# Mutating a minibinder against the protease Prp

The target is the ribosomal processing cysteine protease Prp from Entomoplasmatales.

Target sequence: MILAKIFKTNNEIISFNISGHAESNKFGEDLVCAAVTGIINGALNALDLKFGNNLELIVKKNEIVINVKENNNLIQELLEFLMIQLETISIQYPKNFKIEGMI

Starting binder sequence: DSNVTVEVTLPKKDGKTKTYEMTAREVLEMLKNEPDYMMRLMAGEEVDSEFAEFFDKDDPESFEAGFDNMAGGLMAAWADAQEAEAEAENN

A model of the two together, with the target as the first chain:
């Protein structure tokens, strides 16, 4: 199971923490993890390209962390887009991917 | 004005690129439609969609790369479109 944790202060997203292991299963689970991983990596590339100086991006074997050092409205909108894409998947595949701290 | 456009270039599954001229709203709409398209493909549906040229459902690595390229490209393009819109308002 992959787990995404969203941390907010004053209704602003200040951190995204993604952790977990993709387990090998034939019935669609590998594709769900591939989709989640792809979306997150694409978002990291875009955030790094446009706002790398505003963020701290930590990529480890089993953990990805996005910390906001200097916030702005465009960063918040991009992080909200990322959350929406991941929420779409988590609603349909709750056993494979879960989001915590959303609202 | 929401009619300001930017050029968006996205890599296709065959290694070539496809270029669009899009507003920020159009970029966001494409971002929203991507997960739905992929879930229909995973359900075994044959979907006649512009997304078909960006994803190879028969290759898991291409599937992951497709999400990477689309999410990254569209999010960066959205930021560019917002910048262009802000610049147009300052004239």
């Amino acid at each position: 199971m992959i787990l995404a944790k969203i941390f907010k202060t004053n209704n602003e997203i200040i951190s995204f923490n993604i952790s977990g292991h993709a387990e090998s299963n034939k019935f669609g689970e590998d594709l769900v993890c591939a989709a989640v991983t792809g979306i997150i990596n694409g978002a990291l590339n875009a955030l790094d390209l446009k706002f790398g100086n505003n963020l701290e991006l930590i990529v480890k074997k089993n953990e990805i962390v996005i910390n906001v050092k200097e916030n702005n409205n465009l960063i918040q909108e991009l992080l909200e887009f990322l959350m929406i894409q991941l929420e779409t998947i988590s609603i349909q595949y709750p056993k494979n991917f879960k989001i915590e701290g959303m609202i | 004005d929401s009619n300001v456009t930017v050029e968006v270039t996205l890599p296709k599954k065959d290694g070539k690129t496809k270029t669009y001229e899009m507003t920020a709203r159009e970029v966001l709409e494409m971002l929203k439609n991507e997960p739905d398209y992929m879930m229909r493909l995973m359900a075994g549906e044959e979907v006649d969609s512009e997304f078909a040229e960006f994803f190879d459902k028969d290759d898991p690595e291409s599937f992951e790369a497709g999400f990477d390229n689309m999410a990254g490209g569209l999010m960066a393009a959205w930021a560019d479109a917002q910048e262009a819109e802000a610049e147009a308002e300052n004239n």

All structures and binding effects here are predicted by computation rather than measured.

## E64D

Problem. The starting binder is the first template. Its E64, on helix 2, rests against target A34 and T37. Is E64D predicted to weaken or strengthen binding?

Solution. It weakens predicted binding greatly, so the template stays. The mutant cannot be placed reliably on the target. Aspartate keeps the charge but is one carbon shorter, which suggests that reach matters here.

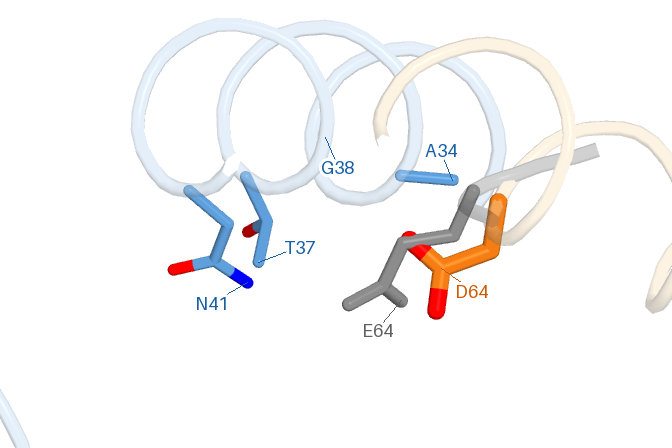
E64D near target A34, T37, G38 and N41, with the old side chain gray, the new one orange and target residues blue. Here and below, any dashes link polar atoms that lie close in one sampled model; the description keeps to bonds found in a majority of the models.

## L31K+E34D+F67I

Problem. On binder helix 1, the L31 backbone hydrogen-bonds to target Q85, which E34 only grazes. On helix 2, F67 covers target A35, G38 and I39. What is the expected outcome relative to the template?

Solution. Binding is likely much impaired, and the mutant is dropped. No dependable pose emerges. Added charge or lost aromatic packing could be responsible, but the effects cannot be separated.

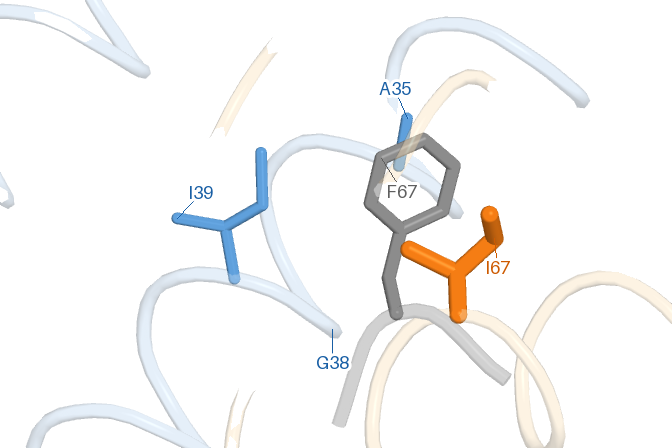
F67I with target A35, G38 and I39, the mutant laid onto the template's pose.

## M39P+E64Q+A76L

Problem. M39, on binder helix 1, meets target T88, I89, Q92 and Y93. On helix 2, E64 meets target A34 and T37, and A76 brushes target A46, L49 and K50. Do these mutations leave predicted affinity intact?

Solution. No, predicted affinity drops sharply, and none is kept. The binding mode becomes uncertain. Proline may disrupt helix 1, though either other mutation could contribute.

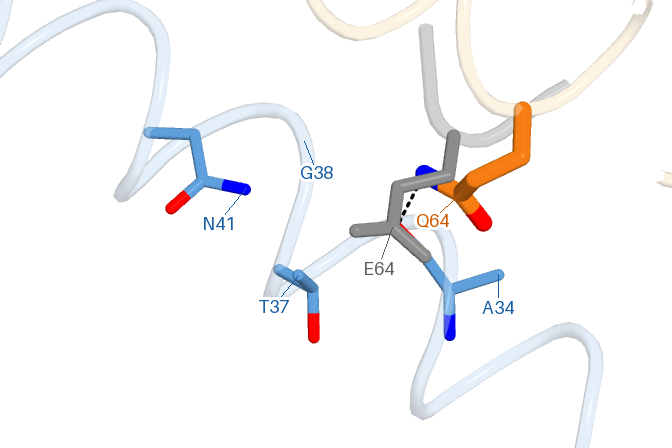
E64Q beside target A34, T37, G38 and N41.

## E64Q

Problem. Binder E64, against target A34 and T37, now changes alone. True or false: E64Q is expected to outperform the template.

Solution. False, it is expected to underperform, so E64 stays. Again the pose is unresolved. Glutamine keeps the length without the charge, and aspartate the charge without the length, so the position appears to need both.

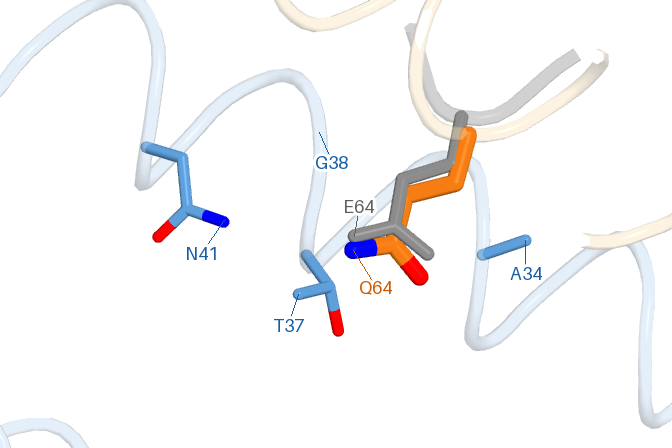
The single mutation E64Q with target A34, T37, G38 and N41.

## M39V+D68M+W78Y

Problem. Binder M39 touches target T88, I89, Q92 and Y93. On helix 2, D68 contacts target G38 and N41, with hydrogen bonds to N45 and, backbone to backbone, G38. Binder W78 lies on target L74, E77, L78 and F81. Does predicted binding weaken or strengthen?

Solution. It is predicted to strengthen, and this mutant becomes the template. Y78 gives up target L78 but hydrogen-bonds to E77. M68 trades the bond to target N45 for packing on G42, while V39 retains only target T88 and Q92. Binder M42 gains target A35, and binder L31 loses its bond to target Q85. The tyrosine hydroxyl or the removal of a charge may help, but no mutation is isolated.

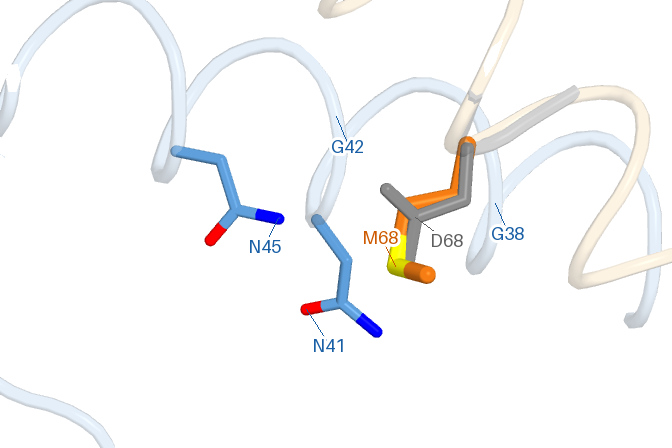
D68M with target G38, N41, G42 and N45.

## A79K

Problem. A79, on binder helix 2, sits against target K50. Report the expected binding outcome of A79K.

Solution. It is likely far weaker than the template, which stays. K79 reaches target K50 and F51, but the pose shifts: binder M75 loses target L82, and Y78 loses target F81. A long, positive side chain beside another lysine probably displaces the helix.

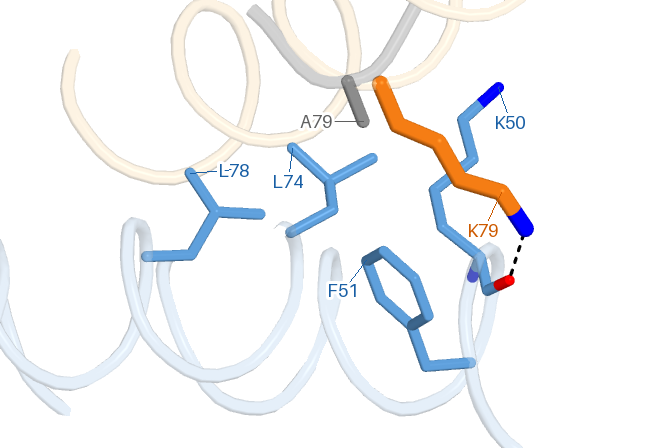
A79K among target K50, F51, L74 and L78.

## Y78F

Problem. Binder Y78 contacts target L74, E77 and F81 and hydrogen-bonds to E77. Does Y78F leave modelled affinity intact?

Solution. No, modelled affinity drops, and tyrosine is retained. F78 still meets target E77 and F81 but loses L74 and the hydrogen bond. Only the hydroxyl is removed, so its bond to the carboxylate probably helps anchor the ring.

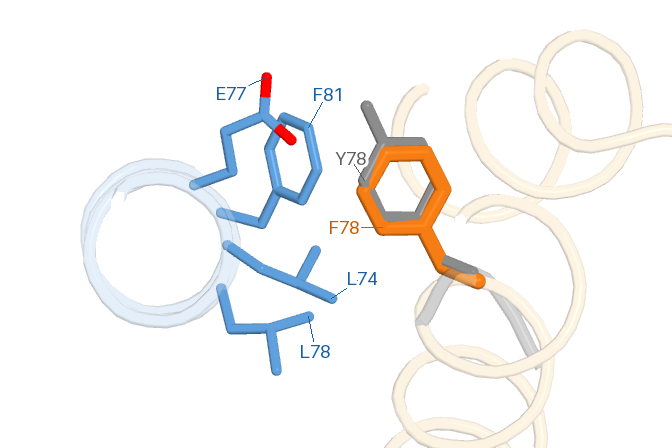
Y78F with target L74, E77, L78 and F81.

## Y78L

Problem. The same binder tyrosine, on target L74, E77 and F81, becomes leucine. True or false: this mutant is predicted to beat the template.

Solution. False, it is predicted to fall far behind and is discarded. The leucine touches target L78 and F81, losing L74 and E77. Binder A79 and E83 pick up target F51 and L74, respectively. The larger loss than with phenylalanine suggests that the ring matters as well as the hydroxyl.

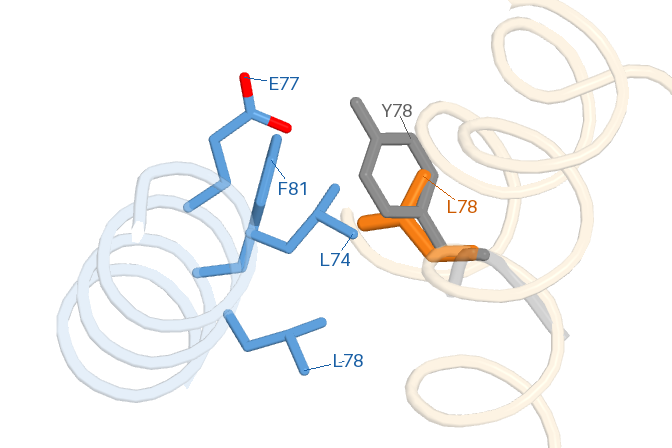
Y78L with target L74, E77, L78 and F81.

## A71T

Problem. A71, on binder helix 2, scarcely reaches target I39 and Q85. Does A71T weaken or strengthen computed binding?

Solution. It strengthens computed binding greatly and enters the template. T71 fits against target I39, G42 and A43. Binder L31 regains its bond to target Q85 and P60 meets target L31, although V39 loses target T88 and M42 loses target V32 and A35. Threonine's short branch probably fills space that alanine leaves empty over the target's glycine.

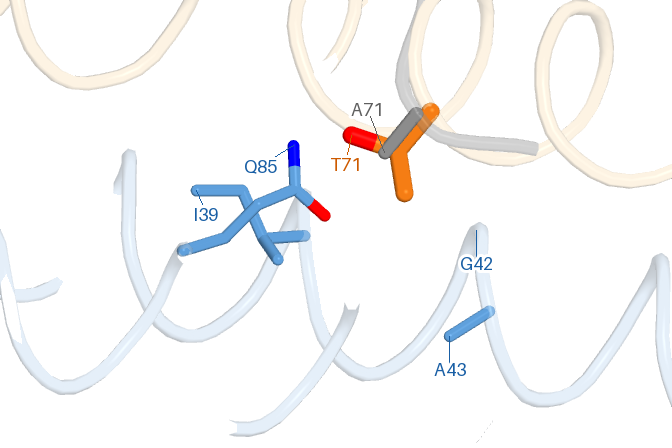
A71T with target I39, G42, A43 and Q85.

## M42I

Problem. M42, on binder helix 1, leans on target L31 and Y93. How is M42I expected to compare with the template?

Solution. Binding is likely comparable, and methionine stays. I42 keeps both contacts and adds target V32, while binder P60 loses target L31. This patch seems to accept either hydrophobic shape.

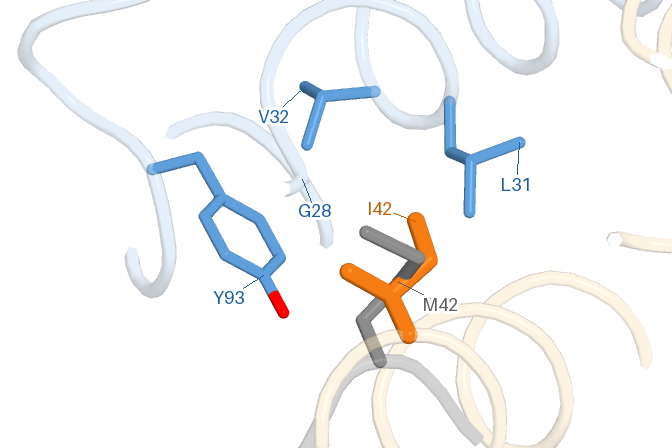
M42I with target G28, L31, V32 and Y93.

## L31K+A79G+D80E

Problem. The binder's L31 backbone bonds to target Q85. Its A79 touches target K50, with which D80 forms a salt bridge. Does predicted affinity survive these mutations intact?

Solution. No, predicted affinity falls steeply, and the template is unchanged. K31 lies on target F81 and Q85 without the backbone bond, G79 only skims target L74 and L78, and E80 has no stable partner. Binder Y78 also loses target L74. The missing salt bridge, a helix loosened by glycine and the new lysine could each contribute.

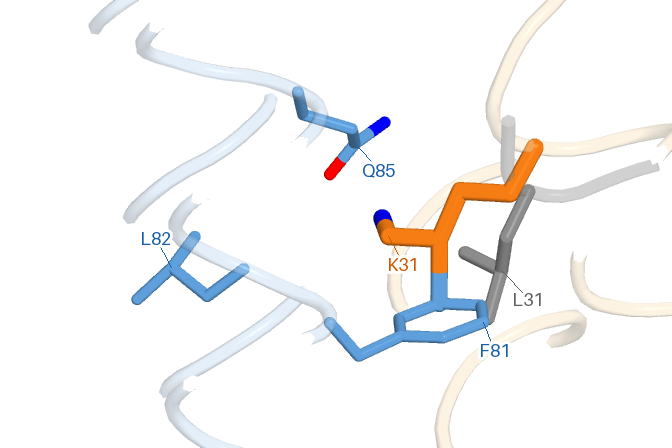
L31K with target F81, L82 and Q85.

## D36R

Problem. D36, on binder helix 1, makes only glancing contact with target T88. True or false: D36R is expected to outperform the template.

Solution. True, it is expected to bind better and becomes the template. R36 has the same marginal contact, so the contacts do not explain the gain. A longer-range effect of reversing the charge is possible.

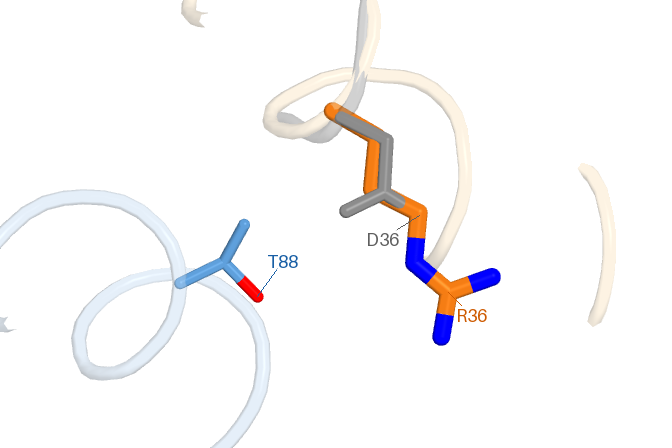
D36R beside target T88.

## L31K

Problem. Binder L31, whose backbone bonds to target Q85, now changes alone. Is L31K predicted to weaken or strengthen binding?

Solution. It weakens predicted binding greatly, so leucine remains. K31 contacts target F81 and Q85 and bonds to the F81 backbone in place of Q85. Despite gains at binder V39 and M42, P35 loses target I89, and M38 loses target A35 and I89. A charge beside this hydrophobic surface probably unsettles helix 1 more than a new hydrogen bond can repay.

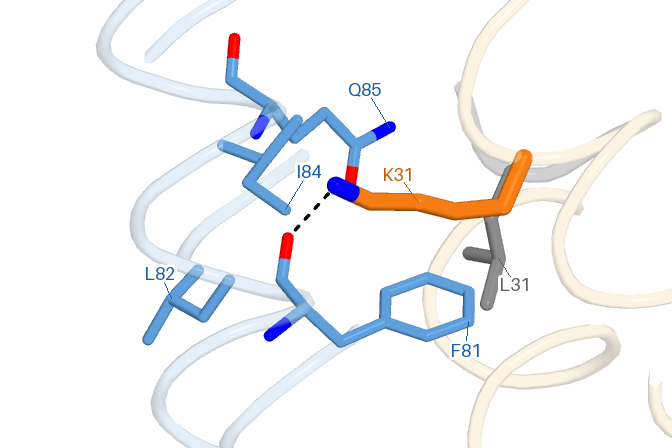
L31K with target F81, L82, I84 and Q85.

## F67V

Problem. F67, on binder helix 2, spans target A35, G38 and I39. Report the expected outcome of F67V.

Solution. Binding is likely comparable, and the template stays. V67 retains target G38 and I39. Binder M38 exchanges target I89 for I39, and V39 gains target T88 and I89, while M68 loses its backbone bond and T71 loses target A43. Repacking nearby may offset the missing ring.

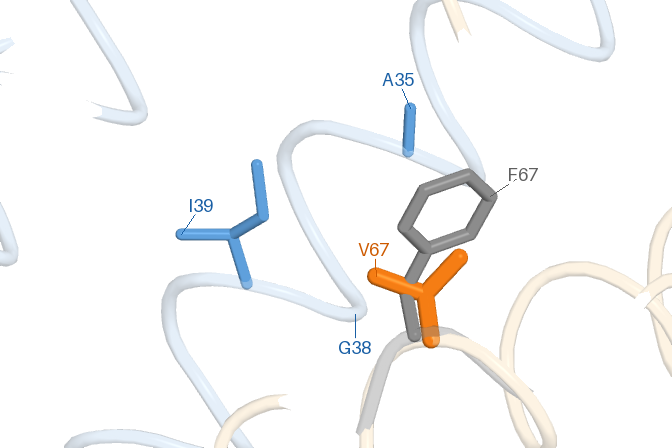
F67V with target A35, G38 and I39.

## M68A

Problem. Binder M68 lies along target G38, N41 and G42, sharing a backbone hydrogen bond with G38. Does M68A leave predicted affinity intact?

Solution. Yes, predicted affinity is intact, though the template keeps methionine. A68 touches only target G38 and preserves the backbone bond. The long side chain apparently adds little, so any benefit of the earlier D68M may lie in removing aspartate.

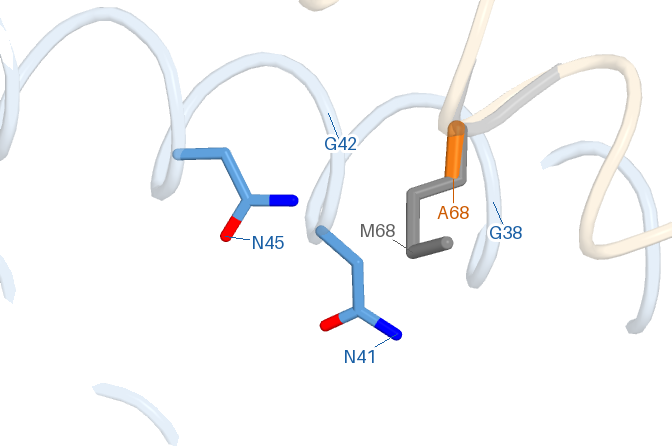
M68A with target G38, N41, G42 and N45.

## P35E+M38D+F67W

Problem. On binder helix 1, P35 contacts target Q85, T88 and I89, and M38 contacts target A35 and I89. F67 covers target A35, G38 and I39. True or false: this mutant is predicted to outperform the template.

Solution. False, it is predicted to underperform and is set aside. W67 keeps the old contacts, but E35 swaps its packing for a hydrogen bond to target T88, and D38 hardly reaches the target. Binder V39 gains a backbone bond to target Y93, while binder L31 loses its own to target Q85. Placing acids near hydrophobic target I89 is a plausible cause, though not an isolated one.

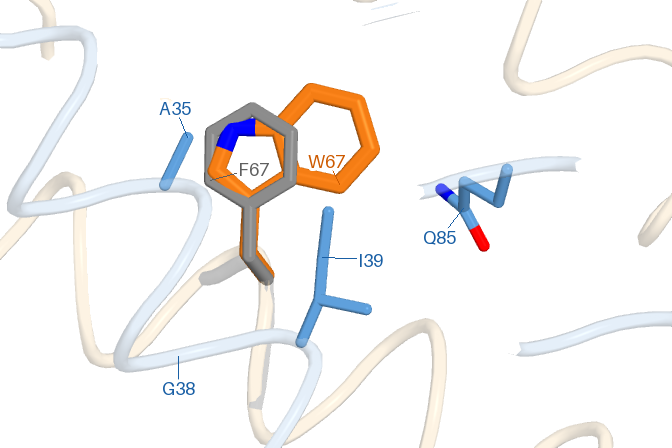
F67W with target A35, G38, I39 and Q85.

## M38L

Problem. Binder M38 bridges target A35 and I89. Does M38L weaken or strengthen modelled binding?

Solution. Neither; modelled binding is steady, and the template stays. L38 holds both contacts, and binder M42 adds target V32. A hydrophobic side chain of similar size seems sufficient.

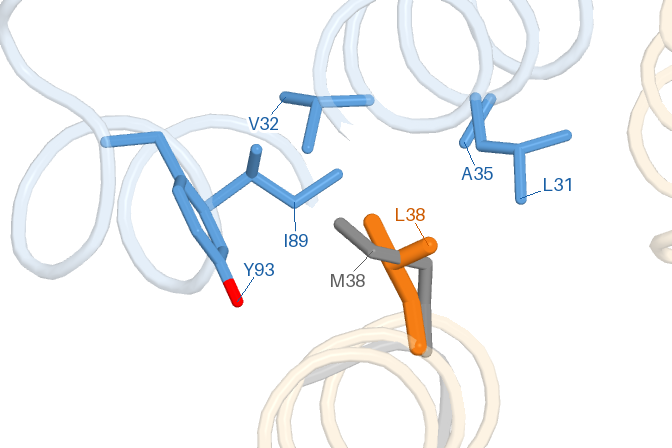
M38L with target L31, V32, A35, I89 and Y93.

## M42H+Y78M+A79W

Problem. Binder M42 meets target L31 and Y93. Y78 covers target L74, E77, L78 and F81, bonding to E77, and A79 touches target K50. What binding outcome is expected?

Solution. Binding is likely severely impaired, and nothing carries forward. H42 hydrogen-bonds to target Y93 and the G28 backbone, and W79 reaches target K50, F51 and L74. However, M78 retains only target F81, which binder M75 loses. Losing tyrosine fits the earlier results at position 78, though the other mutations may share the blame.

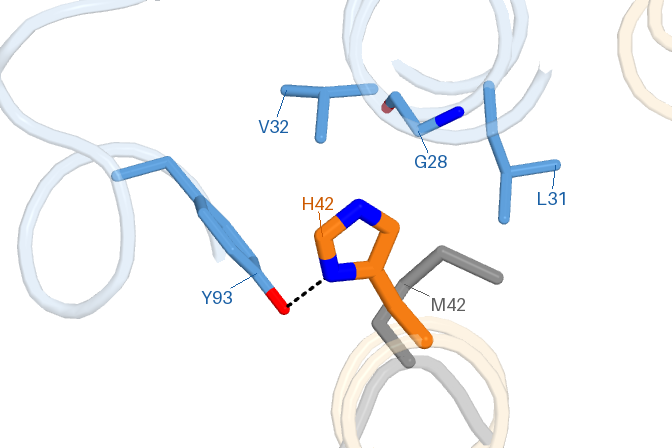
M42H with target G28, L31, V32 and Y93.

## R36H

Problem. Binder R36 just brushes target T88. Does R36H leave computed affinity intact?

Solution. Yes, computed affinity holds, and arginine stays. H36 settles more closely against target T88 without evident benefit. Since histidine is mostly neutral, the gain from D36R may reflect removing aspartate more than adding a positive charge.

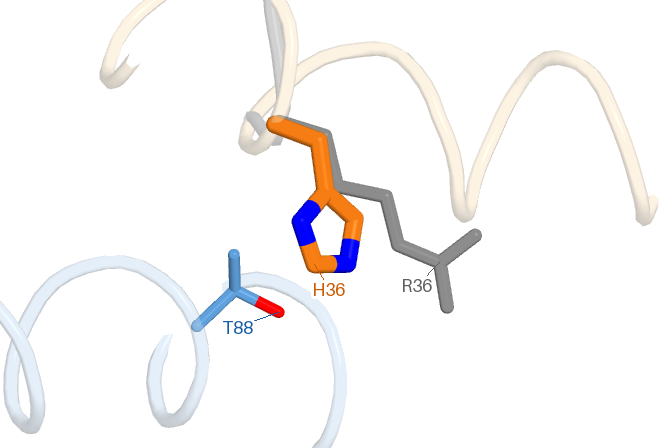
R36H beside target T88.

## D36R+M39V+D68M+A71T+W78Y

The best design carries these mutations. It has a confidently modelled interface and is predicted to bind far better than the start.

Final sequence: DSNVTVEVTLPKKDGKTKTYEMTAREVLEMLKNEPRYMVRLMAGEEVDSEFAEFFDKDDPESFEAGFMNMTGGLMAAYADAQEAEAEAENN

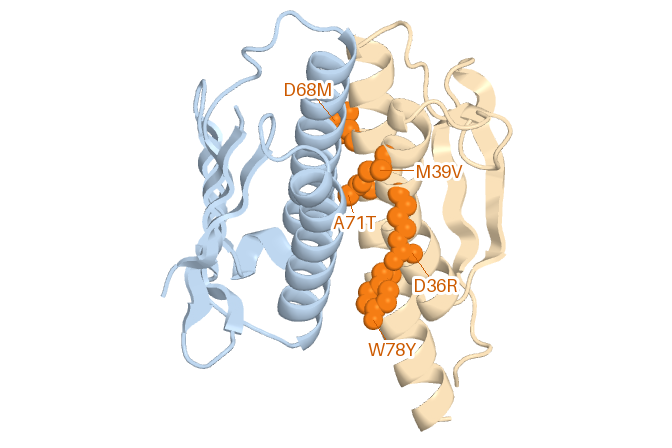
The whole final complex, with the target pale blue, the binder pale orange and side chains that differ from the start as orange spheres.

On binder helix 2, the predictions favor glutamate at 64, threonine at 71 against target I39, G42 and A43, and tyrosine at 78, with its ring on target F81 and a hydrogen bond to E77. They also favor keeping alanine at 79. Binder M75 and the D80 salt bridge belong to this interface, but neither is tested alone.

On binder helix 1, they favor leucine at 31, hydrophobic side chains at 38 and 42, and arginine or histidine over aspartate at 36. Binder positions 67 and 68, on helix 2, each tolerate a smaller nonpolar residue.

The predictions argue against lysine at binder positions 31 or 79, shortening or neutralizing E64, and stripping Y78 of its hydroxyl or ring. Proline at 39 and acids at 35 and 38 are also suspect, though they appear only in combined mutants.